Antibody Fv variants against a KTSC domain-containing protein

Target, a KTSC domain-containing protein from Paenibacillus allorhizosphaerae: MQMIPVSSANIHSIGYDQTLNKLYIQFHTGVTYIYFEVPSHVHVDLMRAGSIGGYHADFIKHNYRYQPA

Starting Fv, numbered sequentially along each of VH and VL: VH: QVQLVQSGGEVKKPGASVKVSCKASGYTVTDYSISWVRQAPGQGLEWMGWIFFVTGNTNYEQKFQGRVTMTTDTSTGTAYMELRSLTSDDTAVYYCARRLGDEGDADGSLFFAVWGQGTTVTVSS VL: DIQLTQSPDSLAVSLGERATINCKSSQSLFLPMLGNNQLAWYQQKPGQPPKLLIYWASNRVSGVPDRFSGSGSGTDFTLTISSLQAEDVAVYYCQQDVSSPLTFGGGTKVDIK

Folding the sequences together gives this model.
Amino acid sequence: MQMIPVSSANIHSIGYDQTLNKLYIQFHTGVTYIYFEVPSHVHVDLMRAGSIGGYHADFIKHNYRYQPA
Amino acid sequence: QVQLVQSGGEVKKPGASVKVSCKASGYTVTDYSISWVRQAPGQGLEWMGWIFFVTGNTNYEQKFQGRVTMTTDTSTGTAYMELRSLTSDDTAVYYCARRLGDEGDADGSLFFAVWGQGTTVTVSS
Amino acid sequence: DIQLTQSPDSLAVSLGERATINCKSSQSLFLPMLGNNQLAWYQQKPGQPPKLLIYWASNRVSGVPDRFSGSGSGTDFTLTISSLQAEDVAVYYCQQDVSSPLTFGGGTKVDIK
Repeated sequence: MQMIPVSSANIHSIGYDQTLNKLYIQFHTGVTYIYFEVPSHVHVDLMRAGSIGGYHADFIKHNYRYQPA
Repeated sequence: QVQLVQSGGEVKKPGASVKVSCKASGYTVTDYSISWVRQAPGQGLEWMGWIFFVTGNTNYEQKFQGRVTMTTDTSTGTAYMELRSLTSDDTAVYYCARRLGDEGDADGSLFFAVWGQGTTVTVSS
Repeated sequence: DIQLTQSPDSLAVSLGERATINCKSSQSLFLPMLGNNQLAWYQQKPGQPPKLLIYWASNRVSGVPDRFSGSGSGTDFTLTISSLQAEDVAVYYCQQDVSSPLTFGGGTKVDIK
């Protein structure tokens, strides 16, 4: 699974495991978190968002179970 | 100009429903959620839930599950909150709100910088 | 749910003097993924919607006077008005964004003595 750099004040890079529906977000703090049961269309919408950090705050942060990678 | 403009105040009887509108303008509405927050007379602020504009996905505070429906109309940039089975305890000012965002992106947080003017709903017999 | 307890419920402060408002959280508001405390402060005047003053515990929103400052971390937070002005008479609320549901403190009413 490849981590793709993005332009965001808080998010450094994003990866997605389509087989397991796991979203990986590495933050500029240096930590990476795994979000579980994330549908592929959410990953697509995140990568297309006008503000990736904003999309995370609005839709991902509170909507999916997560843990440190 | 970023702004949220709400529908006018309403007087309702117990058992009725109310639907409040919130017209968003001056920004790309599909990039944001809208939260609904209410305030009973003389009381504090109570978050009711949010809706993500582009998908229509919602997250409701447990207290309102089953009584609230939030929807959006992306063609008009309008969010709606409907509250059913009203009681006198639902008398409040209802606000829509949007996070601090695009203009100064405070990444990762739902802190509400843009508020509608409020809609007063009075429930009385 | 994360509970926010504000103190005092109300205070009266002489014009030009310092007002201090506390917010205590039932859980830490530090979010390691973002490296900051997920706490905001709002001002609300009668008949108006809340106005966001401070985000991430200590960051002032653009246009907010510098007499407003936020401090604290973890579970204990403070809003300070260094020299109270007449226009600062309002109710002040803290709010967390660590977890859903988003919750507010009960408010602190600030008056001129």

Nothing here was measured in a lab: every structure and every outcome is a computed prediction.

1. How does VH p.Trp50Gln/p.Asn57Leu compare with the starting design? It is predicted to bind more tightly and becomes the incumbent, the design on which the next variant is built. In CDR-H2, VH Trp50 rests against target His62, whereas glutamine hydrogen-bonds to the backbone of target Asp58. VH Leu57 lies against target Phe59 as asparagine did, and its nonpolar side chain plausibly suits the ring better. Either substitution could supply the gain.

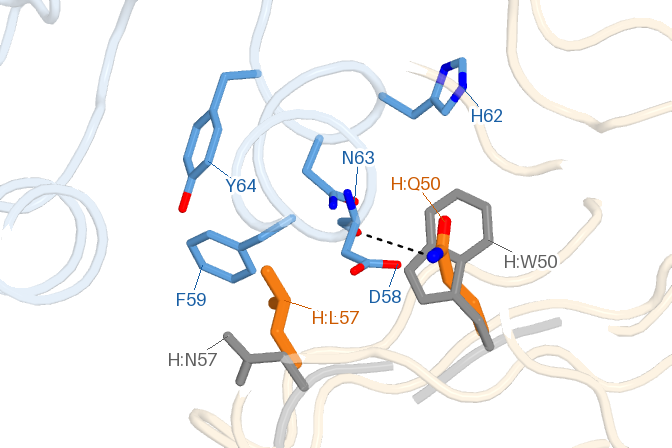
VH p.Trp50Gln/p.Asn57Leu near target Asp58, Phe59 and His62, with old side chains in gray, new ones in orange and target residues in blue. These views use one predicted model apiece and draw its polar contacts as dashes; the text follows the consensus of the predictions, so the two can differ.

2. What does VH p.Asp102Trp/VL p.Ser99Val do? Predicted binding is weaker, so the incumbent stays. In CDR-H3, VH Asp102 only grazes target Ser51, and tryptophan packs against it. In CDR-L3, VL residue 99 brushes target His62 as either serine or valine. A large ring may be a poor partner for a small polar residue, but the contacts give no clear cause.

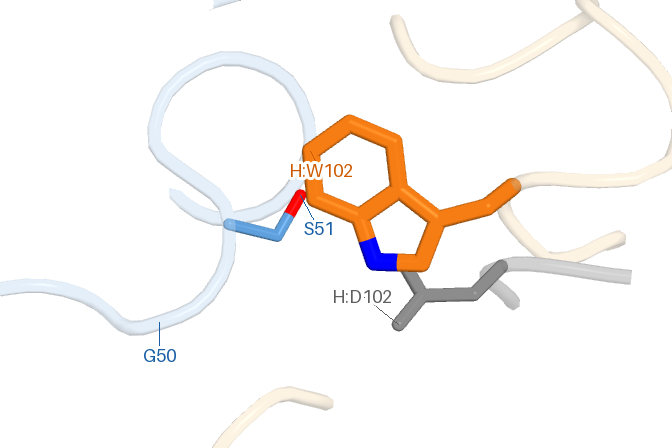
VH p.Asp102Trp with target Gly50 and Ser51.

3. How does VH p.Leu57Met/VL p.Leu34Ile fare? The variant underperforms in silico and is dropped. VH Met57 still meets target Phe59, and VL Ile34, in CDR-L1, keeps leucine's packing against target Asn10 and Phe27. VH Asp31 even gains contact with target Gly50. These contacts leave the decline unexplained, though side-chain shape may matter at one or both sites.

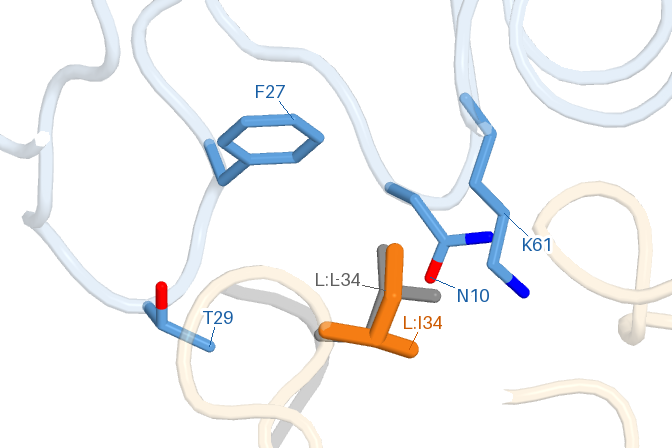
VL p.Leu34Ile with target Asn10, Phe27, Thr29 and Lys61.

4. What follows from VH p.Val54Gln/p.Arg99Ser? The Fv is predicted to bind more weakly, and neither substitution is kept. VH Arg99, in CDR-H3, packs against target Gly54 and Asp58 and forms a salt bridge with the latter. Serine, short and uncharged, scarcely reaches Asp58. In CDR-H2, VH Val54 has no steady partner, and glutamine only skims target Asp45 and Tyr55. The lost salt bridge is the likelier cause.

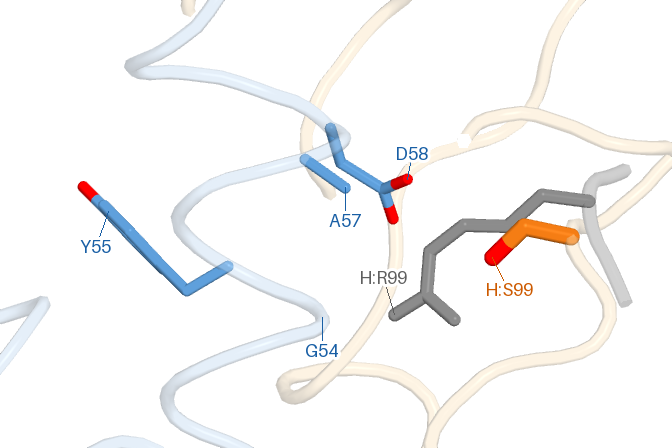
VH p.Arg99Ser with target Gly54, Tyr55, Ala57 and Asp58.

5. Where does VH p.Ser33Asp/VL p.Ser99Val stand against the incumbent? It underperforms in silico and is set aside. VH Ser33, in CDR-H1, hydrogen-bonds to target Asp58. Aspartate stays close but loses that bond and sets one negative charge beside another, which probably costs binding. VH Phe52 also loses its packing against target Phe59, while VL Val99, like serine, hardly touches target His62.

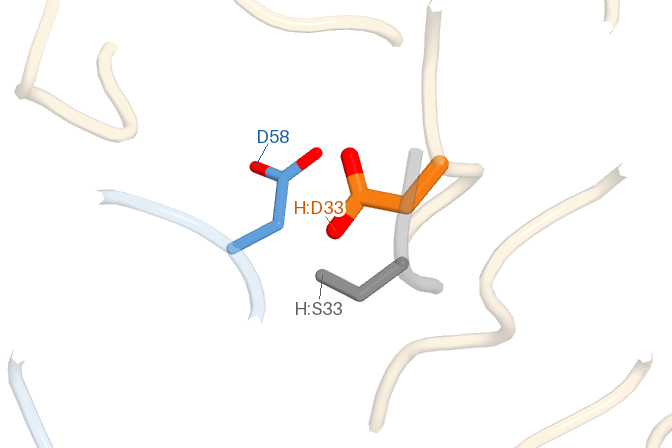
VH p.Ser33Asp with target Asp58.

6. What is the effect of VH p.Gln50Trp/VL p.Leu34Asp? Predicted binding is far weaker, and the incumbent holds. No reliable pose emerges, so the new contacts cannot be read. The variant gives up the glutamine that bonds to the backbone of target Asp58 and the leucine that lies against target Asn10 and Phe27. The starting design binds in the model with VH Trp50, so suspicion falls more on placing a charge beside the nonpolar ring of Phe27.

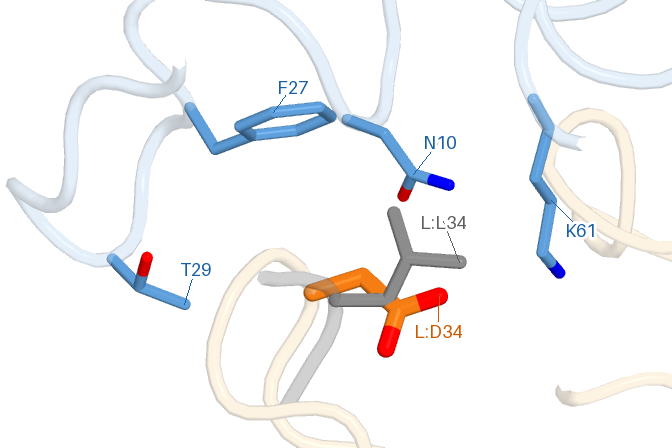
VL p.Leu34Asp with target Asn10, Phe27, Thr29 and Lys61.

7. How does VH p.Asp31Val/p.Arg99Lys perform? It is predicted to bind more weakly and is not retained. In CDR-H1, VH Val31 packs against target Ala49 and Gly50, where aspartate only grazed Gly50 and Asp58. VH Lys99 preserves the salt bridge to target Asp58 but loses arginine's packing. The pose shifts, adding some contacts while costing others, including the backbone hydrogen bond from VH Gly108 to target Lys61. Arginine's broad, flat tip may contribute something beyond charge.

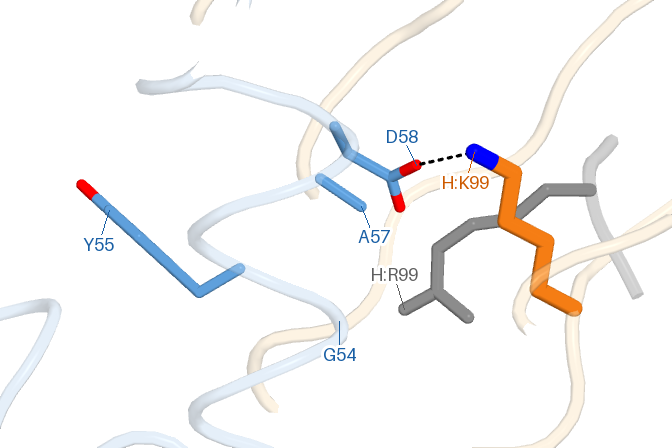
VH p.Arg99Lys with target Gly54, Tyr55, Ala57 and Asp58.

8. What happens with VH p.Thr55Ser/p.Leu57Lys? Predicted binding is about the same, and the incumbent remains. In CDR-H2, VH Thr55 lightly touches target Asp45 and Phe59, and serine retains only the touch on Phe59. VH Lys57 packs against Phe59, presumably using its hydrocarbon stem much as leucine uses its side chain. In this pose, the two positions tolerate this pair of changes.

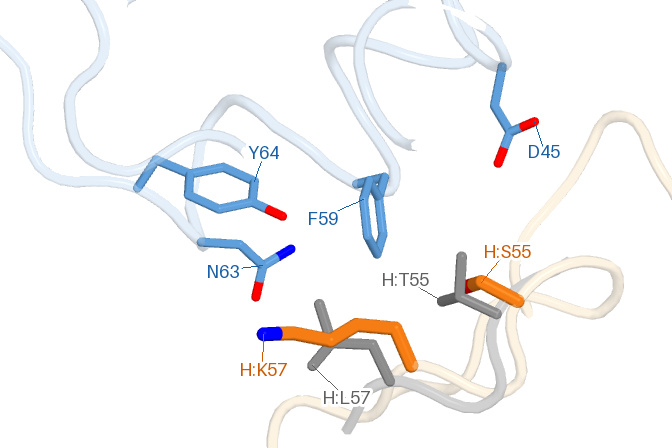
VH p.Thr55Ser/p.Leu57Lys with target Asp45, Phe59, Asn63 and Tyr64.

9. Where does VH p.Asp31Lys/p.Val54Phe stand? It is predicted to bind far more tightly and becomes the incumbent. VH Lys31 packs against target Gly50 and bonds to it backbone to backbone, replacing aspartate's glancing contact. VH Phe54 reaches target Arg48, whereas valine had no steady partner, and aromatic rings often pair well with arginine. The pose shifts: VH Tyr32 settles against target Gly50 and Ser51, while VH Ser33 and Phe52 stop packing on target Asp58. The gain may reflect this reseating and cannot be assigned to either substitution alone.

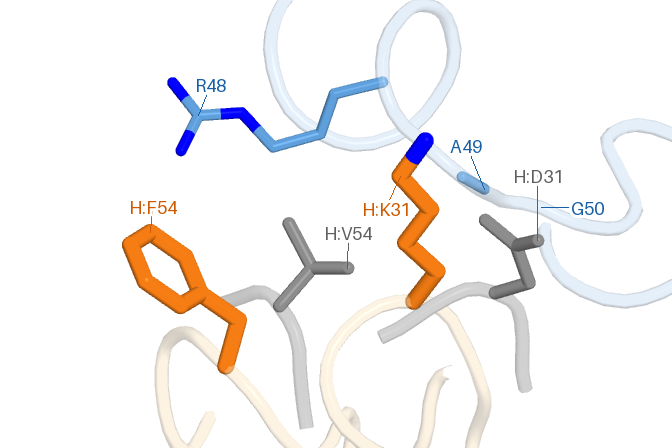
VH p.Asp31Lys/p.Val54Phe with target Arg48, Ala49 and Gly50, the old binder laid onto the new pose.

10. What does VL p.Asp97Glu/p.Ser99Gly do? The variant underperforms in silico and is discarded. VL Asp97, in CDR-L3, makes a salt bridge and a backbone hydrogen bond to target Lys61, and hydrogen-bonds to target His62. Glutamate keeps only the backbone bond, suggesting that the same charge on a longer side chain fits poorly. VL Gly99 remains marginal at His62. Farther off, VH Asp102 loses contacts with target Ala9, Asn10 and Gly53.

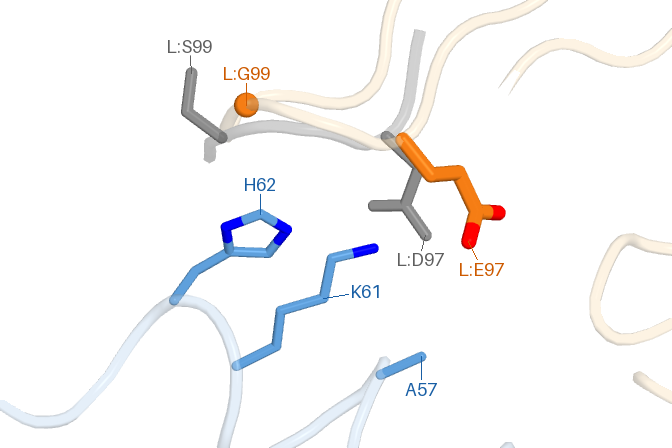
VL p.Asp97Glu/p.Ser99Gly with target Ala57, Lys61 and His62.

11. How does VH p.Ser33Asn/p.Asp102Asn fare? Predicted binding is much weaker, so the incumbent stays. In the incumbent's pose, VH Asp102 hydrogen-bonds to target Ser8, Asn10 and Ser51 and to the backbones of Ala9 and Gly53. Asparagine has no stable contact, and neighboring CDR-H3 residues lose contacts too. VH Asn33 keeps serine's bond to target Asp58 and adds contacts with Gly54 and Phe59. The loss therefore probably centers on position 102, where a carboxylate suits a cluster of hydrogen-bond donors.

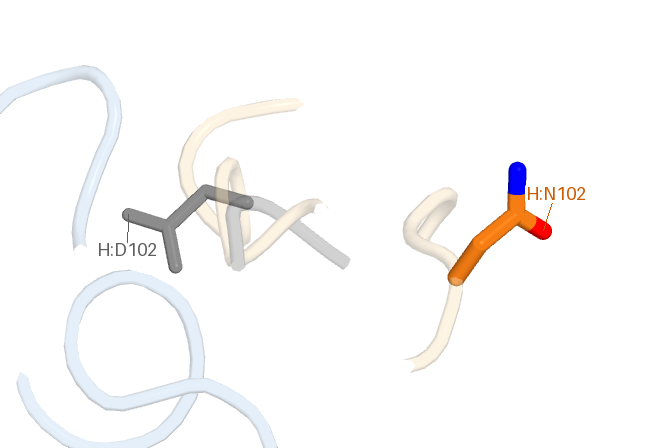
VH p.Asp102Asn, with the old binder laid onto the new pose and no target residue near enough to be drawn.

12. What follows from VL p.Leu31Asp/p.Ser99Gly? The Fv is predicted to bind far more weakly, and the pair is dropped. VL Leu31, in CDR-L1, lies against target Lys61, and aspartate replaces that packing with a salt bridge. VL residue 99 still only brushes target His62. The pose shifts, and VH Lys31 and Tyr32 lose their hold on target Gly50 and Ser51. The new charge pair apparently cannot make up for these losses.

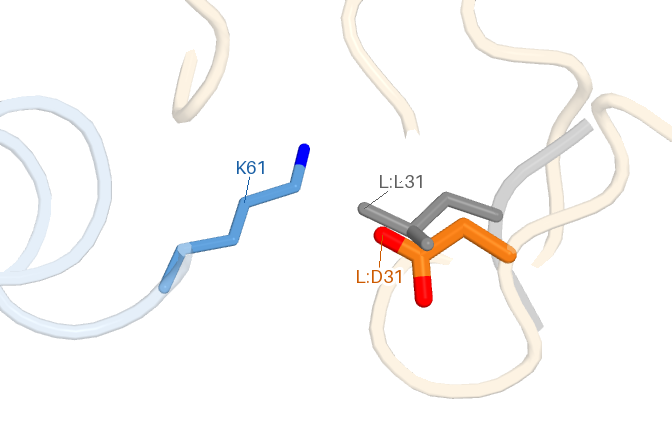
VL p.Leu31Asp with target Lys61.

13. How does VL p.Pro32Asp/p.Val98Asp perform? It underperforms in silico by a wide margin, leaving the incumbent in place. In CDR-L1, VL residue 32 only skims target Thr29 and Tyr33 before and after, also grazing Val31 as aspartate. In CDR-L3, VL Val98 has a backbone hydrogen bond to target His62 that aspartate loses. The pose moves and, despite gains elsewhere, VH Lys31 and Tyr32 again lose their contacts at target Gly50 and Ser51. Removing proline may also loosen CDR-L1.

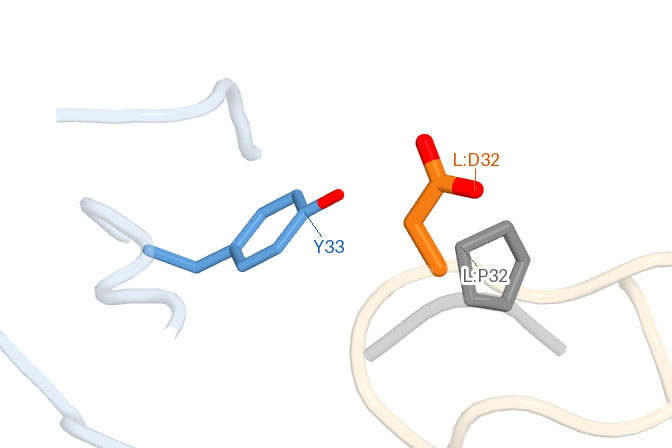
VL p.Pro32Asp with target Tyr33.

14. What is the effect of VL p.Pro32Gln/p.Asp97Glu? Predicted binding is weaker, and neither substitution is carried forward. VL Gln32 merely grazes target Thr29. As in variant 10, VL Glu97 lacks the salt bridge to target Lys61 and the bond to His62, and here it also approaches the like charge of target Asp58. VH Asp102 loses its contacts with target Ser8 and Ala9. The repeated pattern suggests that the shorter aspartate suits VL position 97.

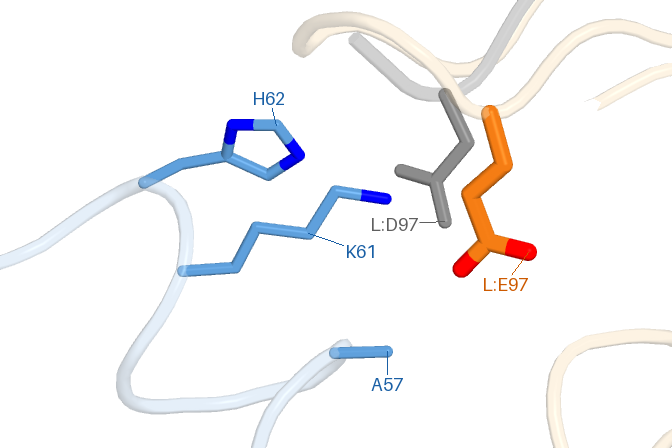
VL p.Asp97Glu with target Ala57, Lys61 and His62.

15. What happens with VH p.Thr55Ser/VL p.Leu34Ser? The variant is predicted to bind much more weakly and is set aside. The complex cannot be modelled with confidence. In the incumbent, VL Leu34 packs against target Phe27, and serine offers little nonpolar surface in its place. Together with variant 6, this points to a need for hydrophobic bulk there. However, VH Thr55 now packs against and hydrogen-bonds to target Asp45, so its replacement may matter more than in variant 8.

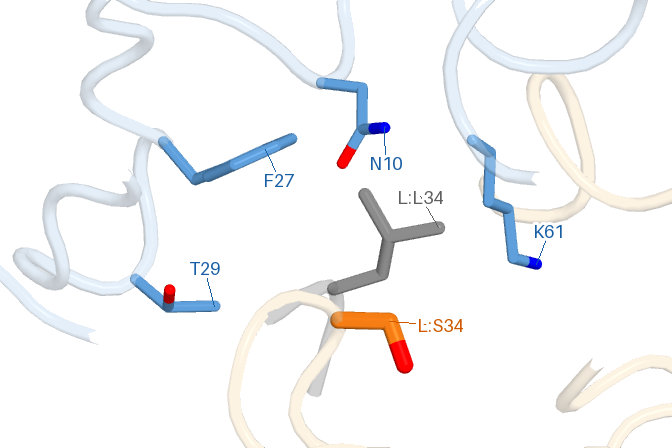
VL p.Leu34Ser with target Asn10, Phe27, Thr29 and Lys61.

16. How does VL p.Gln38Asp/p.Val98Asp compare with the incumbent? Predicted binding is far weaker, and the incumbent stands. In CDR-L1, VL Asp38 turns glutamine's hydrogen bond to target Lys61 into a salt bridge, while VL Asp98 again lacks the backbone bond to target His62. The pose shifts, gaining contacts at target Asp58 and Ser8 but losing those of VH Lys31 and Tyr32 at Gly50 and Ser51. Acids crowded near VL Asp97 may repel one another and unsettle the fit.

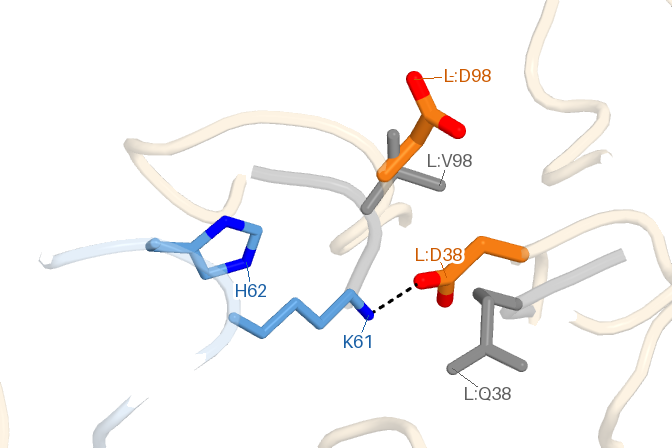
VL p.Gln38Asp/p.Val98Asp with target Lys61 and His62.

The best design overall is variant 9, carrying VH p.Asp31Lys/p.Trp50Gln/p.Val54Phe/p.Asn57Leu with VL unchanged. It is predicted to bind far more tightly than the starting Fv, with moderate confidence in the modelled interface.

Its sequence is: VH: QVQLVQSGGEVKKPGASVKVSCKASGYTVTKYSISWVRQAPGQGLEWMGQIFFFTGLTNYEQKFQGRVTMTTDTSTGTAYMELRSLTSDDTAVYYCARRLGDEGDADGSLFFAVWGQGTTVTVSS VL: DIQLTQSPDSLAVSLGERATINCKSSQSLFLPMLGNNQLAWYQQKPGQPPKLLIYWASNRVSGVPDRFSGSGSGTDFTLTISSLQAEDVAVYYCQQDVSSPLTFGGGTKVDIK

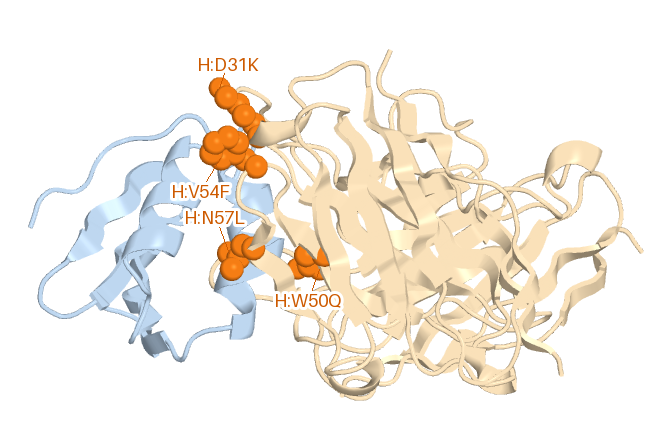
The whole final complex, with the target in pale blue, the binder in pale orange and side chains that differ from the start as orange spheres.

What does this target want from a binder? Substitutions came in pairs, so individual preferences are inferred. Around target Asp58, the predictions favor arginine at VH 99 and neutral hydrogen-bond donors, serine at VH 33 and glutamine at VH 50. They favor aspartate at VH 102 for the polar cluster around target Ser8, Asn10 and Ser51, and aspartate at VL 97 for target Lys61 and His62.

They also favor VH Lys31 with Phe54, in a pose that seats CDR-H1 against target Gly50 and Ser51 and lays a ring against Arg48. The target's aromatics are best met by nonpolar surface: VL Leu34 on Phe27, VL Met33 on Phe27, Tyr33 and Tyr66, and VH Phe52 and Leu57 on Phe59, although VH 57 appears to accept lysine too.

The predictions disfavor an acid beside target Asp58, a polar residue at VL 34, and added acids in the VL loops, even those that form a salt bridge with target Lys61. Conservative swaps at VH 99, VH 102 and VL 97 also call for caution, since each appears only in variants with weaker predicted binding.